Mutational analysis of a minibinder against a Gigaspora kinase-like protein

The target is a kinase-like domain-containing protein from Gigaspora.

Target sequence: MVLQFAKDTDLRSYLKKKQKKGLYKISWSEIIKLAGEITHGLKYLHDKKIIHRDLHSKNILIDDGNALIADFGMSKYLNESATLSPGGVTGLAYTDPRCFQRIKPDEKSDVYSLGLLFWELTSGIPPFSNLYVAAIISEVLKGEGEKIIENTPLEYVSLYSKCWSSNSADRPTLNEILYELEKLSTQISIEHITNKLVKNSYSYEESENCWFI

Starting binder sequence: MVDEEILELIKFIARALGGKSEAKVKFYDLEDDDEEDDGVFVEAEFNDFTLYIKARRISNNNIVKLTITEIDHETGKMYKSTFEVELPEEEE

Predicted starting complex, target first:
């Protein structure tokens, strides 16, 4: 796939631009649009037998408001021998917990990461961004995901929570995800989601992210 | 000889944290006098923090006890966490 060079930004930076005076705000229609575009992009990869393995908000490019998946350097064809991917603290929070049990990443591993991305769209911040490394690993291993952002539609919460199920067989397929997103787009009664950010607790580092107090 | 399953878990954690080879990783054998001194100790130094990872199998071959200590370079604060993970047994 040839990606157009974008003057724009990654999703993490894009969401940060929606924060003003400690308040993140995003329209519901934009959440559903971005979630759908990311899911369609992932479906394209999976239909080609490619797992991404390093899906996170810095690997989603925003070009004129449209989301594109990037950084295929860590991608693997399903039938090839696995090699260890270079990771970063950025990717740790999105990592399928099965990888800590040395289970090879598969398409359901990308679905796990997608669930955290869906949550990030509601929060405007990376998952577990207020935790130090060992605590991030602990939270991932618990399999409980992130805290629900107030006023998020419950059907959307249910969708992204299934994506990060500890049992990978309970994680939905990309077609099921797209179907649910289409349903959500027609059942919207809210216009925006907001998240009040904690101003003085933590900053995360730019690309290699360590989240500290 | 180092337990290969523990070594691969530690390499995975270090790579997930280190990104594009920014970490310096050192491996040490544990020299503990305890009966459970067959573990692995790893120091991984990043630009902004250092991790110390201690890992050993508990009497049950499937359970690995992991202790991760993180030292923030800027503040000097230390964070320590211990958890257990189930690893597959070595197959013949």
């Amino acid at each position: 796939m040839v990606l157009q060079f974008a003057k724009d930004t990654d999703l993490r930076s894009y969401l940060k631009k929606k924060q003003k005076k400690g308040l993140y705000k995003i329209s519901w229609s934009e959440i559903i649009k971005l979630a759908g575009e990311i899911t369609h992009g992932l479906k394209y990869l999976h239909d080609k037998k490619i797992i991404h393995r390093d899906l996170h908000s810095k690997n989603i490019l925003i070009d004129d408001g449209n989301a594109l998946i990037a950084d295929f350097g860590m991608s693997k064809y399903l039938n090839e021998s696995a090699t260890l991917s270079p990771g970063g603290v950025t990717g740790l929070a999105y990592t399928d917990p099965r990888c800590f049990q040395r289970i090879k990443p598969d398409e359901k591993s990308d679905v796990y990461s997608l669930g955290l991305l869906f949550w990030e769209l509601t929060s405007g911040i990376p998952p577990f961004s207020n935790l130090y490394v060992a605590a991030i690993i602990s939270e991932v291993l618990k399999g409980e995901g992130e805290k629900i952002i107030e006023n998020t539609p419950l059907e959307y919460v249910s969708l992204y929570s299934k994506c990060w199920s500890s049992n990978s067989a309970d994680r939905p397929t990309l077609n099921e995800i797209l179907y649910e997103l289409e349903k959500l787009s027609t059942q919207i009664s809210i216009e925006h989601i907001t998240n009040k950010l904690v101003k003085n607790s933590y900053s995360y580092e730019e690309s290699e992210n360590c989240w500290f107090i | 000889m180092v337990d290969e399953e523990i070594l691969e878990l530690i390499k995975f954690i270090a790579r997930a944290l280190g990104g594009k080879s920014e970490a310096k990783v050192k491996f040490y054998d544990l020299e503990d006098d305890d009966e459970e001194d067959d573990g692995v100790f790893v120091e991984a130094e990043f630009n902004d923090f250092t991790l110390y990872i201690k890992a050993r199998r508990i009497s049950n071959n499937n359970i690995v006890k992991l202790t991760i200590t993180e030292i923030d370079h800027e503040t000097g604060k230390m964070y320590k966490s211990t958890f257990e993970v189930e690893l597959p047994e070595e197959e013949e």

All structures and binding changes described here are computed predictions, not laboratory measurements.

The predicted affinity of the F12Y+S81F candidate, set against the starting baseline, comes out behind. Binder F12, in helix 1, rests against target T95, C99 and F100, while binder S81, in strand 5, grazes target A134. The candidate cannot be placed reliably on the target. An added hydroxyl may suit the largely nonpolar patch poorly, but the bulk at position 81 could also be responsible.

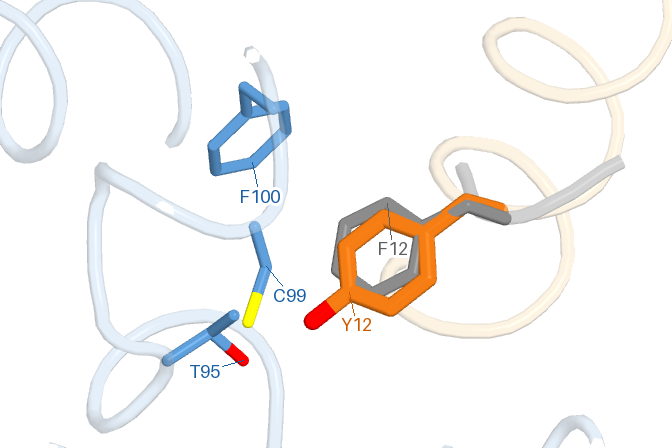
F12Y overlaid on the baseline pose, with the old side chain gray, the new one orange and target T95, C99 and F100 blue. Throughout, dashed lines are the polar contacts of just the one model drawn; the text goes by what most predictions agree on, which may be fewer bonds.

Introducing A16S+L51M leaves predicted affinity about the same, and the baseline stands. In helix 1, A16 lies against target L92, whereas serine only brushes target S85, G88 and L92. In strand 3, methionine preserves the hydrophobic contact of L51 with target V133.

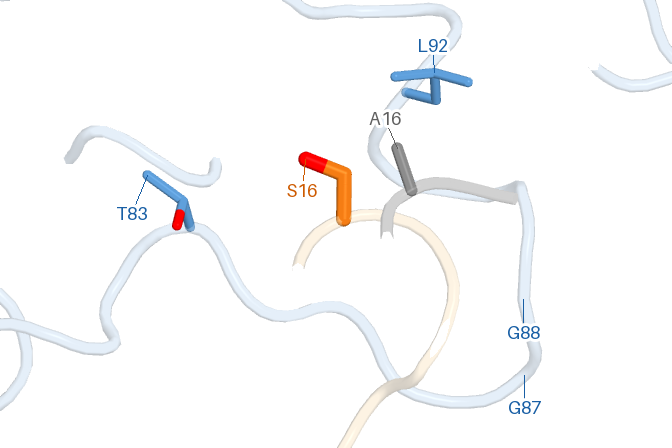
A16S beside target T83, G87, G88 and L92.

Once K11N+F12R is introduced into helix 1, the modelled interaction weakens, and the pair is dropped. Binder K11 has no stable target contact, and the candidate's placement is uncertain. The likelier cause is the exchange of an aromatic ring for a charged group beside target C99 and F100.

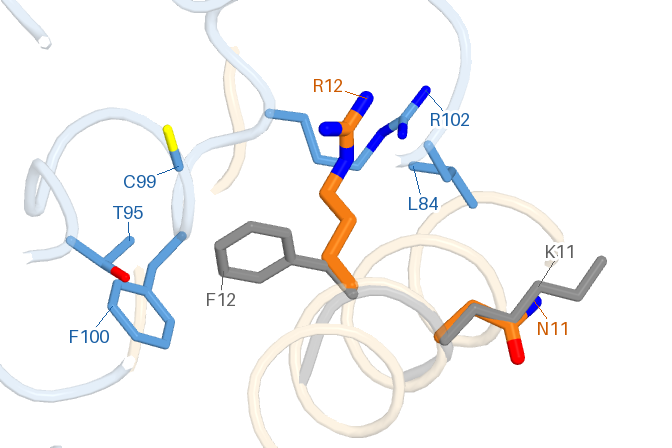
K11N+F12R overlaid on the baseline pose, near target T95, C99, F100 and R102.

In computed affinity, the A16K+K20H candidate comes out ahead and becomes the baseline. Where alanine meets only target L92, K16 forms a salt bridge with target D54, hydrogen bonds to the target R53 backbone and lies along target G91 and L92. Its own backbone bonds to target T90. Binder loop position 20 merely loses a glancing contact with target D71. A long, positive side chain reaching an acidic partner plausibly explains the gain, although neither mutation is tested alone.

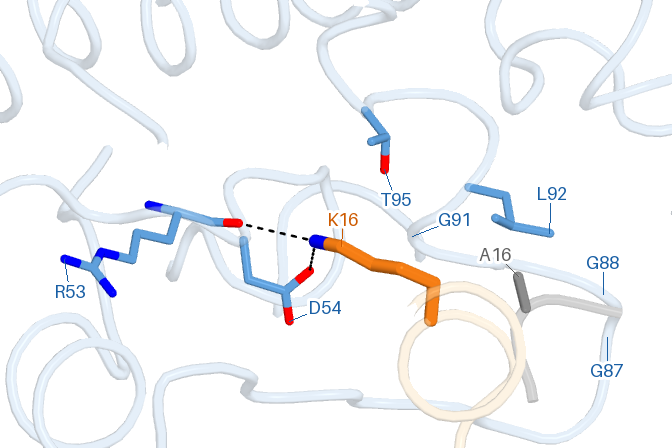
A16K among target R53, D54, G91 and L92.

Introducing E8Y+Y79V lowers predicted affinity, so neither is kept. In helix 1, Y8 still touches target R102 and adds a hydrogen bond to the target C99 backbone, but lacks the negative charge that may complement the arginine. In strand 5, V79 retains the contact with target Y132 and adds one with target Y204. The binder also shifts, which makes the loss hard to assign.

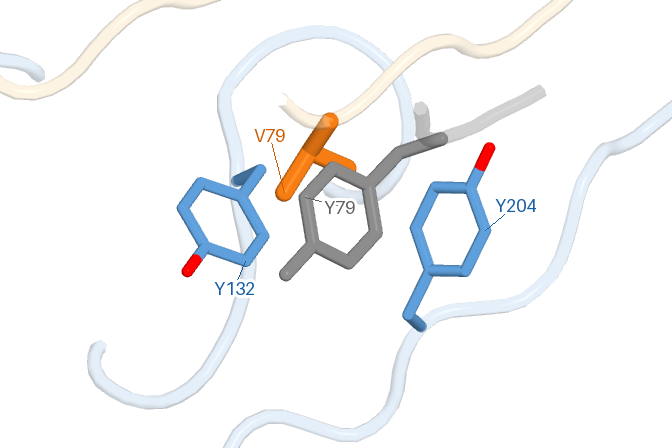
Y79V with target Y132 and Y204.

With E8D+K16A in place, the predicted interaction weakens, and the baseline is retained. No reliable binding arrangement emerges. Aspartate keeps the charge of E8 on a shorter side chain, whereas alanine cannot form the salt bridge to target D54, which probably matters more.

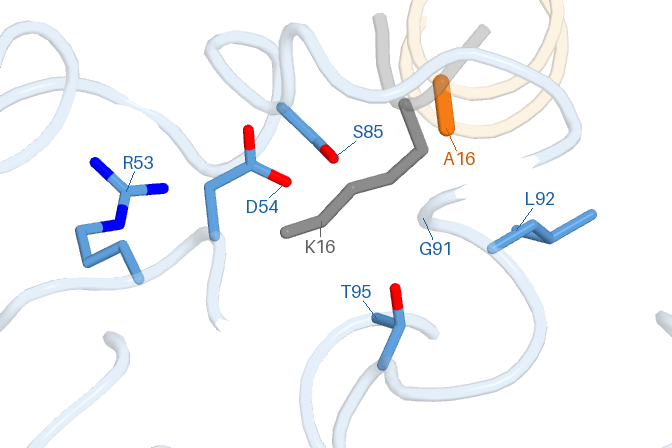
K16A among target R53, D54, G91 and L92.

The modelled affinity of L9V+K16H falls far behind the baseline, and the candidate is discarded. Its contacts are uncertain, but valine offers less reach than L9, in helix 1, toward target F100. Histidine, shorter than lysine and mostly neutral, is also likely a poorer partner for target D54.

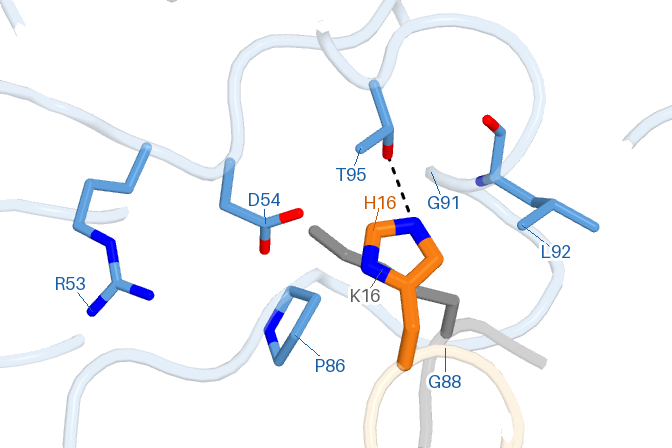
K16H near target R53, D54, G91 and L92.

Introducing K16Y+L17W sharply lowers predicted affinity, and both are set aside. The candidate has no dependable placement. Tyrosine removes the charge facing target D54, and tryptophan may be too large for the space that L17, also in helix 1, fills against target L92 and V133.

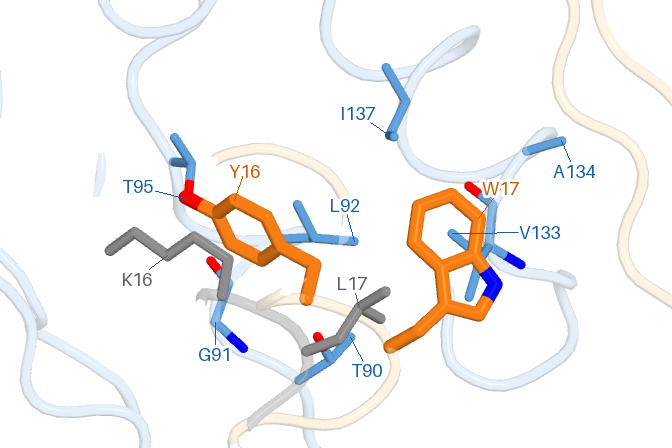
K16Y+L17W overlaid on the baseline pose, near target T90, G91, L92 and V133.

Once L17E+Y79L is introduced, the computed interaction weakens, leaving the baseline unchanged. E17 gains a hydrogen bond to target T90 and still lies against target L92 and V133, while L79 keeps the contact with target Y132. Placing a carboxylate beside nonpolar side chains may cost more than the hydrogen bond returns, though losing the ring at position 79 could contribute.

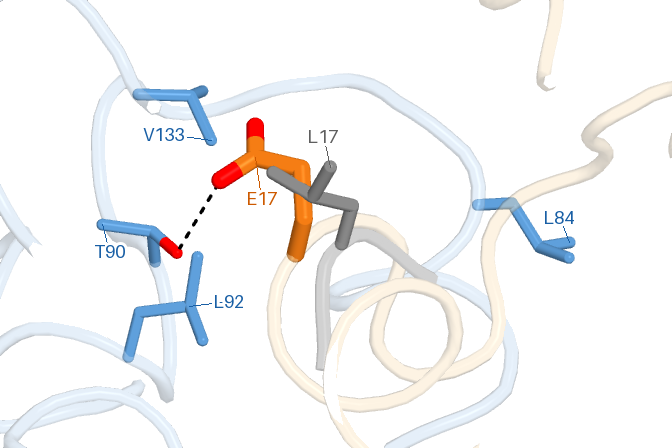
L17E with target L84, T90, L92 and V133.

The L9F+Y52F candidate comes out far behind in predicted affinity and is not retained. Binder Y52, in strand 3, only skims target I213, whereas L9 sits against target F100. The larger ring at position 9 may crowd that contact, but the complex is too uncertain to confirm this.

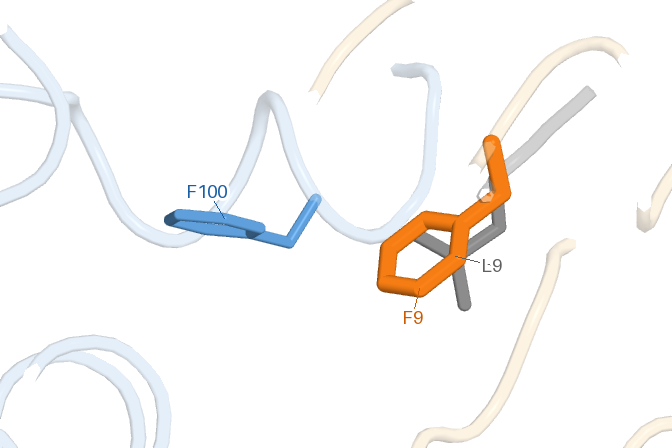
L9F beside target F100.

Introducing L17I+E86D keeps modelled affinity roughly level, so the baseline stays. Isoleucine holds the contact with target V133 but loses that with target L92. In strand 5, D86 settles against target Q101, which glutamate only grazes. Binder F49 and L87 also gain contacts with target V133 and R102, respectively, so gains and losses may cancel.

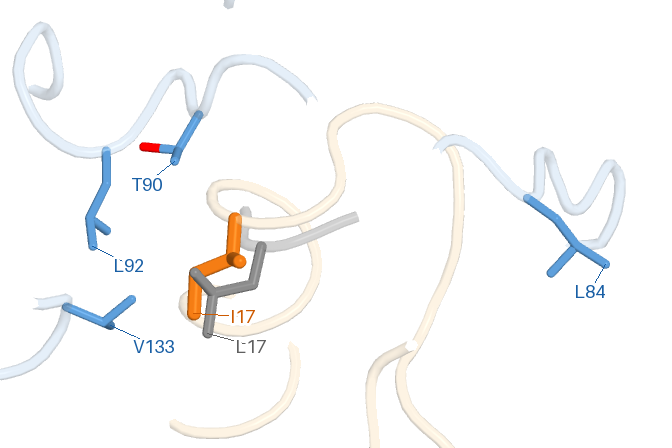
L17I with target L84, T90, L92 and V133.

After I68V+Y79V, the predicted interaction persists essentially unaltered, and the pair is not adopted. The smaller side chains keep the same partners, target A134 for position 68 in strand 4 and target Y132 for position 79. Tolerance of Y79V here suggests that E8Y contributes to the earlier loss with E8Y+Y79V.

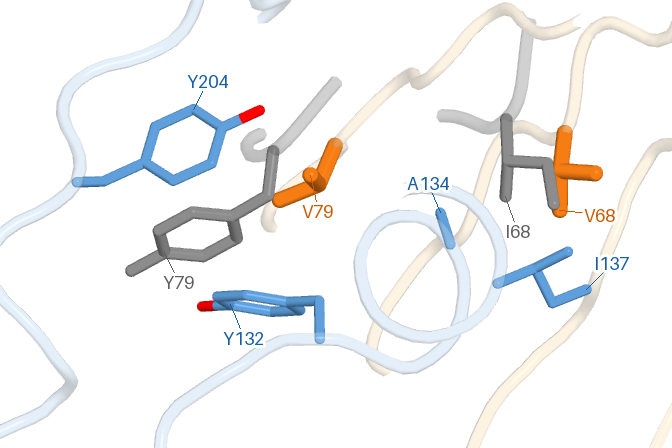
I68V+Y79V near target Y132, A134, I137 and Y204.

The computed affinity of G19A+F83V comes out ahead, making this candidate the baseline. Loop position 19 has no lasting target contact before or after. In strand 5, F83 meets target I137 and L141, whereas valine meets target I137 and S138, and the binder shifts so that its V85 reaches target F100. A compact, strand-favoring side chain may let the sheet sit better, although an indirect effect of G19A remains possible.

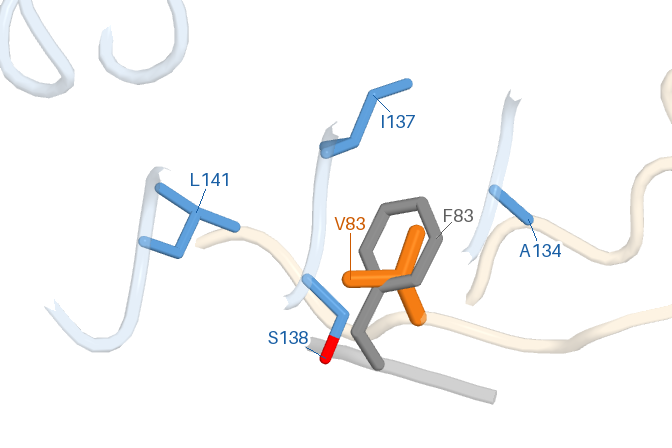
F83V facing target A134, I137, S138 and L141.

Introducing R15A+L17F reduces predicted affinity, and neither mutation is carried forward. Position 15, in helix 1, makes no consistent target contact in either form, and F17 touches target V89, L92 and V133 just as leucine does. Elsewhere, binder E70 loses its packing against target Y132, as does binder V85 against target F100, perhaps because the larger ring disturbs the fit.

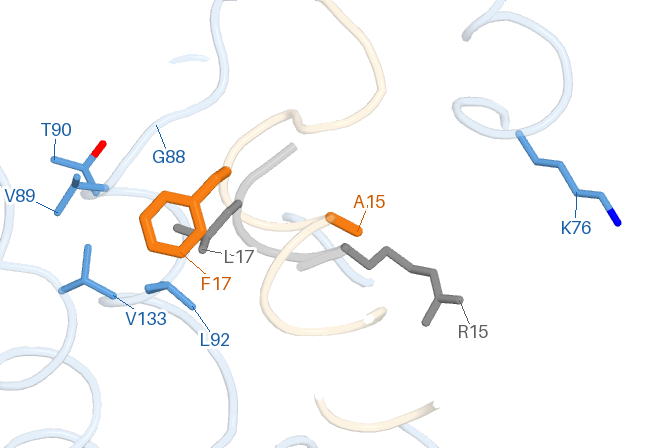
R15A+L17F near target V89, T90, L92 and V133.

Once V42A+E86P is introduced, the modelled interaction strengthens, and both join the baseline. Position 42, in strand 2, has no regular target partner as either residue. Position 86 goes from brushing target F100 and Q101 to brushing target Q101 and L141. These contacts do not explain the gain. Proline may act by restricting the backbone: the binder shifts, adding packing of its E70 against target V133 and its V83 against target A134, while its V85 leaves target F100.

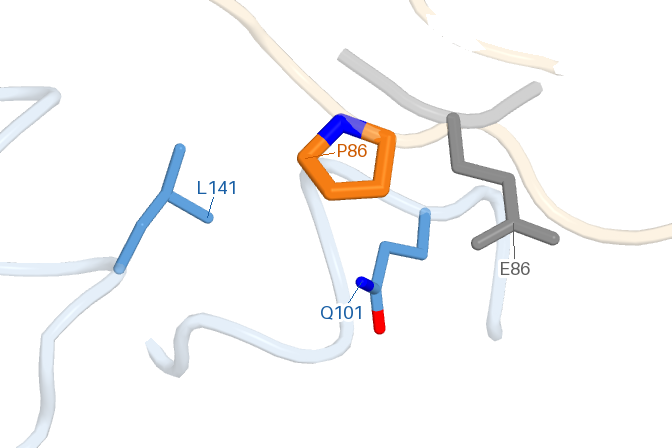
E86P with target Q101 and L141.

Set against the baseline, the predicted affinity of Y79H+V85I comes out ahead, and both mutations are kept. Histidine preserves the contact of Y79 with target Y132. In strand 5, V85 reaches only target L141, whereas isoleucine spans target F100, I137 and L141. Fuller coverage of this hydrophobic patch is the likely benefit, although the two mutations are not separated.

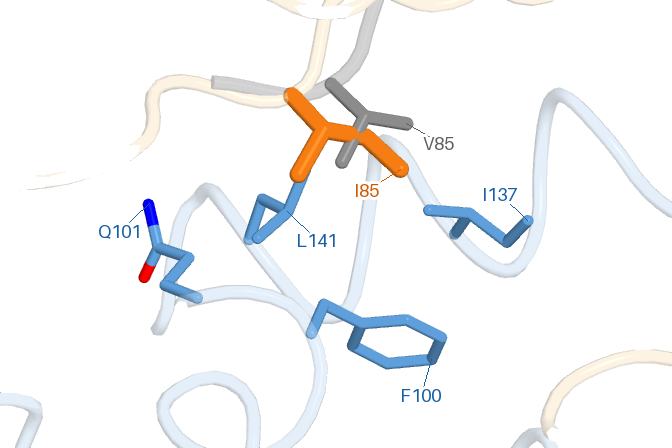
V85I among target F100, Q101, I137 and L141.

This candidate is the best overall. It carries A16K+G19A+K20H+V42A+Y79H+F83V+V85I+E86P, has a confidently modelled interface and is predicted to bind far better than the starting design.

Final binder sequence: MVDEEILELIKFIARKLGAHSEAKVKFYDLEDDDEEDDGVFAEAEFNDFTLYIKARRISNNNIVKLTITEIDHETGKMHKSTVEIPLPEEEE

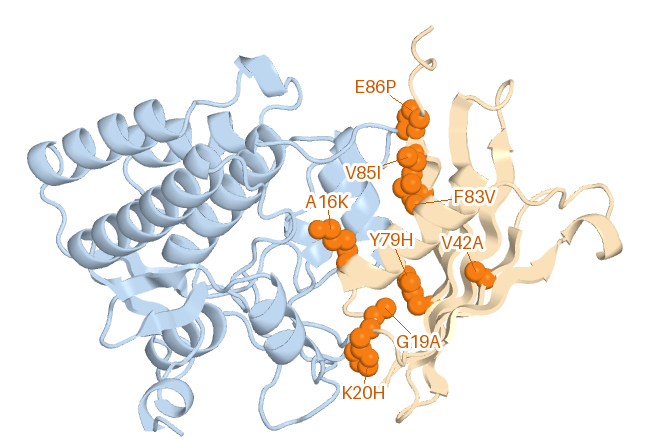
The final complex, with the target pale blue, the binder pale orange and side chains that differ from the start as orange spheres.

The predictions favor a binder whose helix 1 presents hydrophobic side chains: L9, F12 and I13 around target F100, and leucine at position 17 against target L92 and V133, where isoleucine also appears tolerated. Beside these, they favor lysine at position 16, reaching target D54 and the target R53 backbone. On the sheet, aliphatic residues at 51 and 68 cover target V133 and A134, while valine at 83 and isoleucine at 85 suit the surface around target I137. Binder E70 hydrogen bonds to the target V133 backbone, and position 79 accepts several side chains against target Y132. At the edge, binder P86 and P88 make backbone hydrogen bonds to target Q101 and R102, and the acidic binder residues E5 and E90 pair with target R102.

Because every mutation is tested in a pair, the cautions are inferences. The predictions disfavor replacing K16, placing tyrosine or arginine at 12, exchanging L9 for valine or phenylalanine, and putting an aromatic or acidic side chain at 17.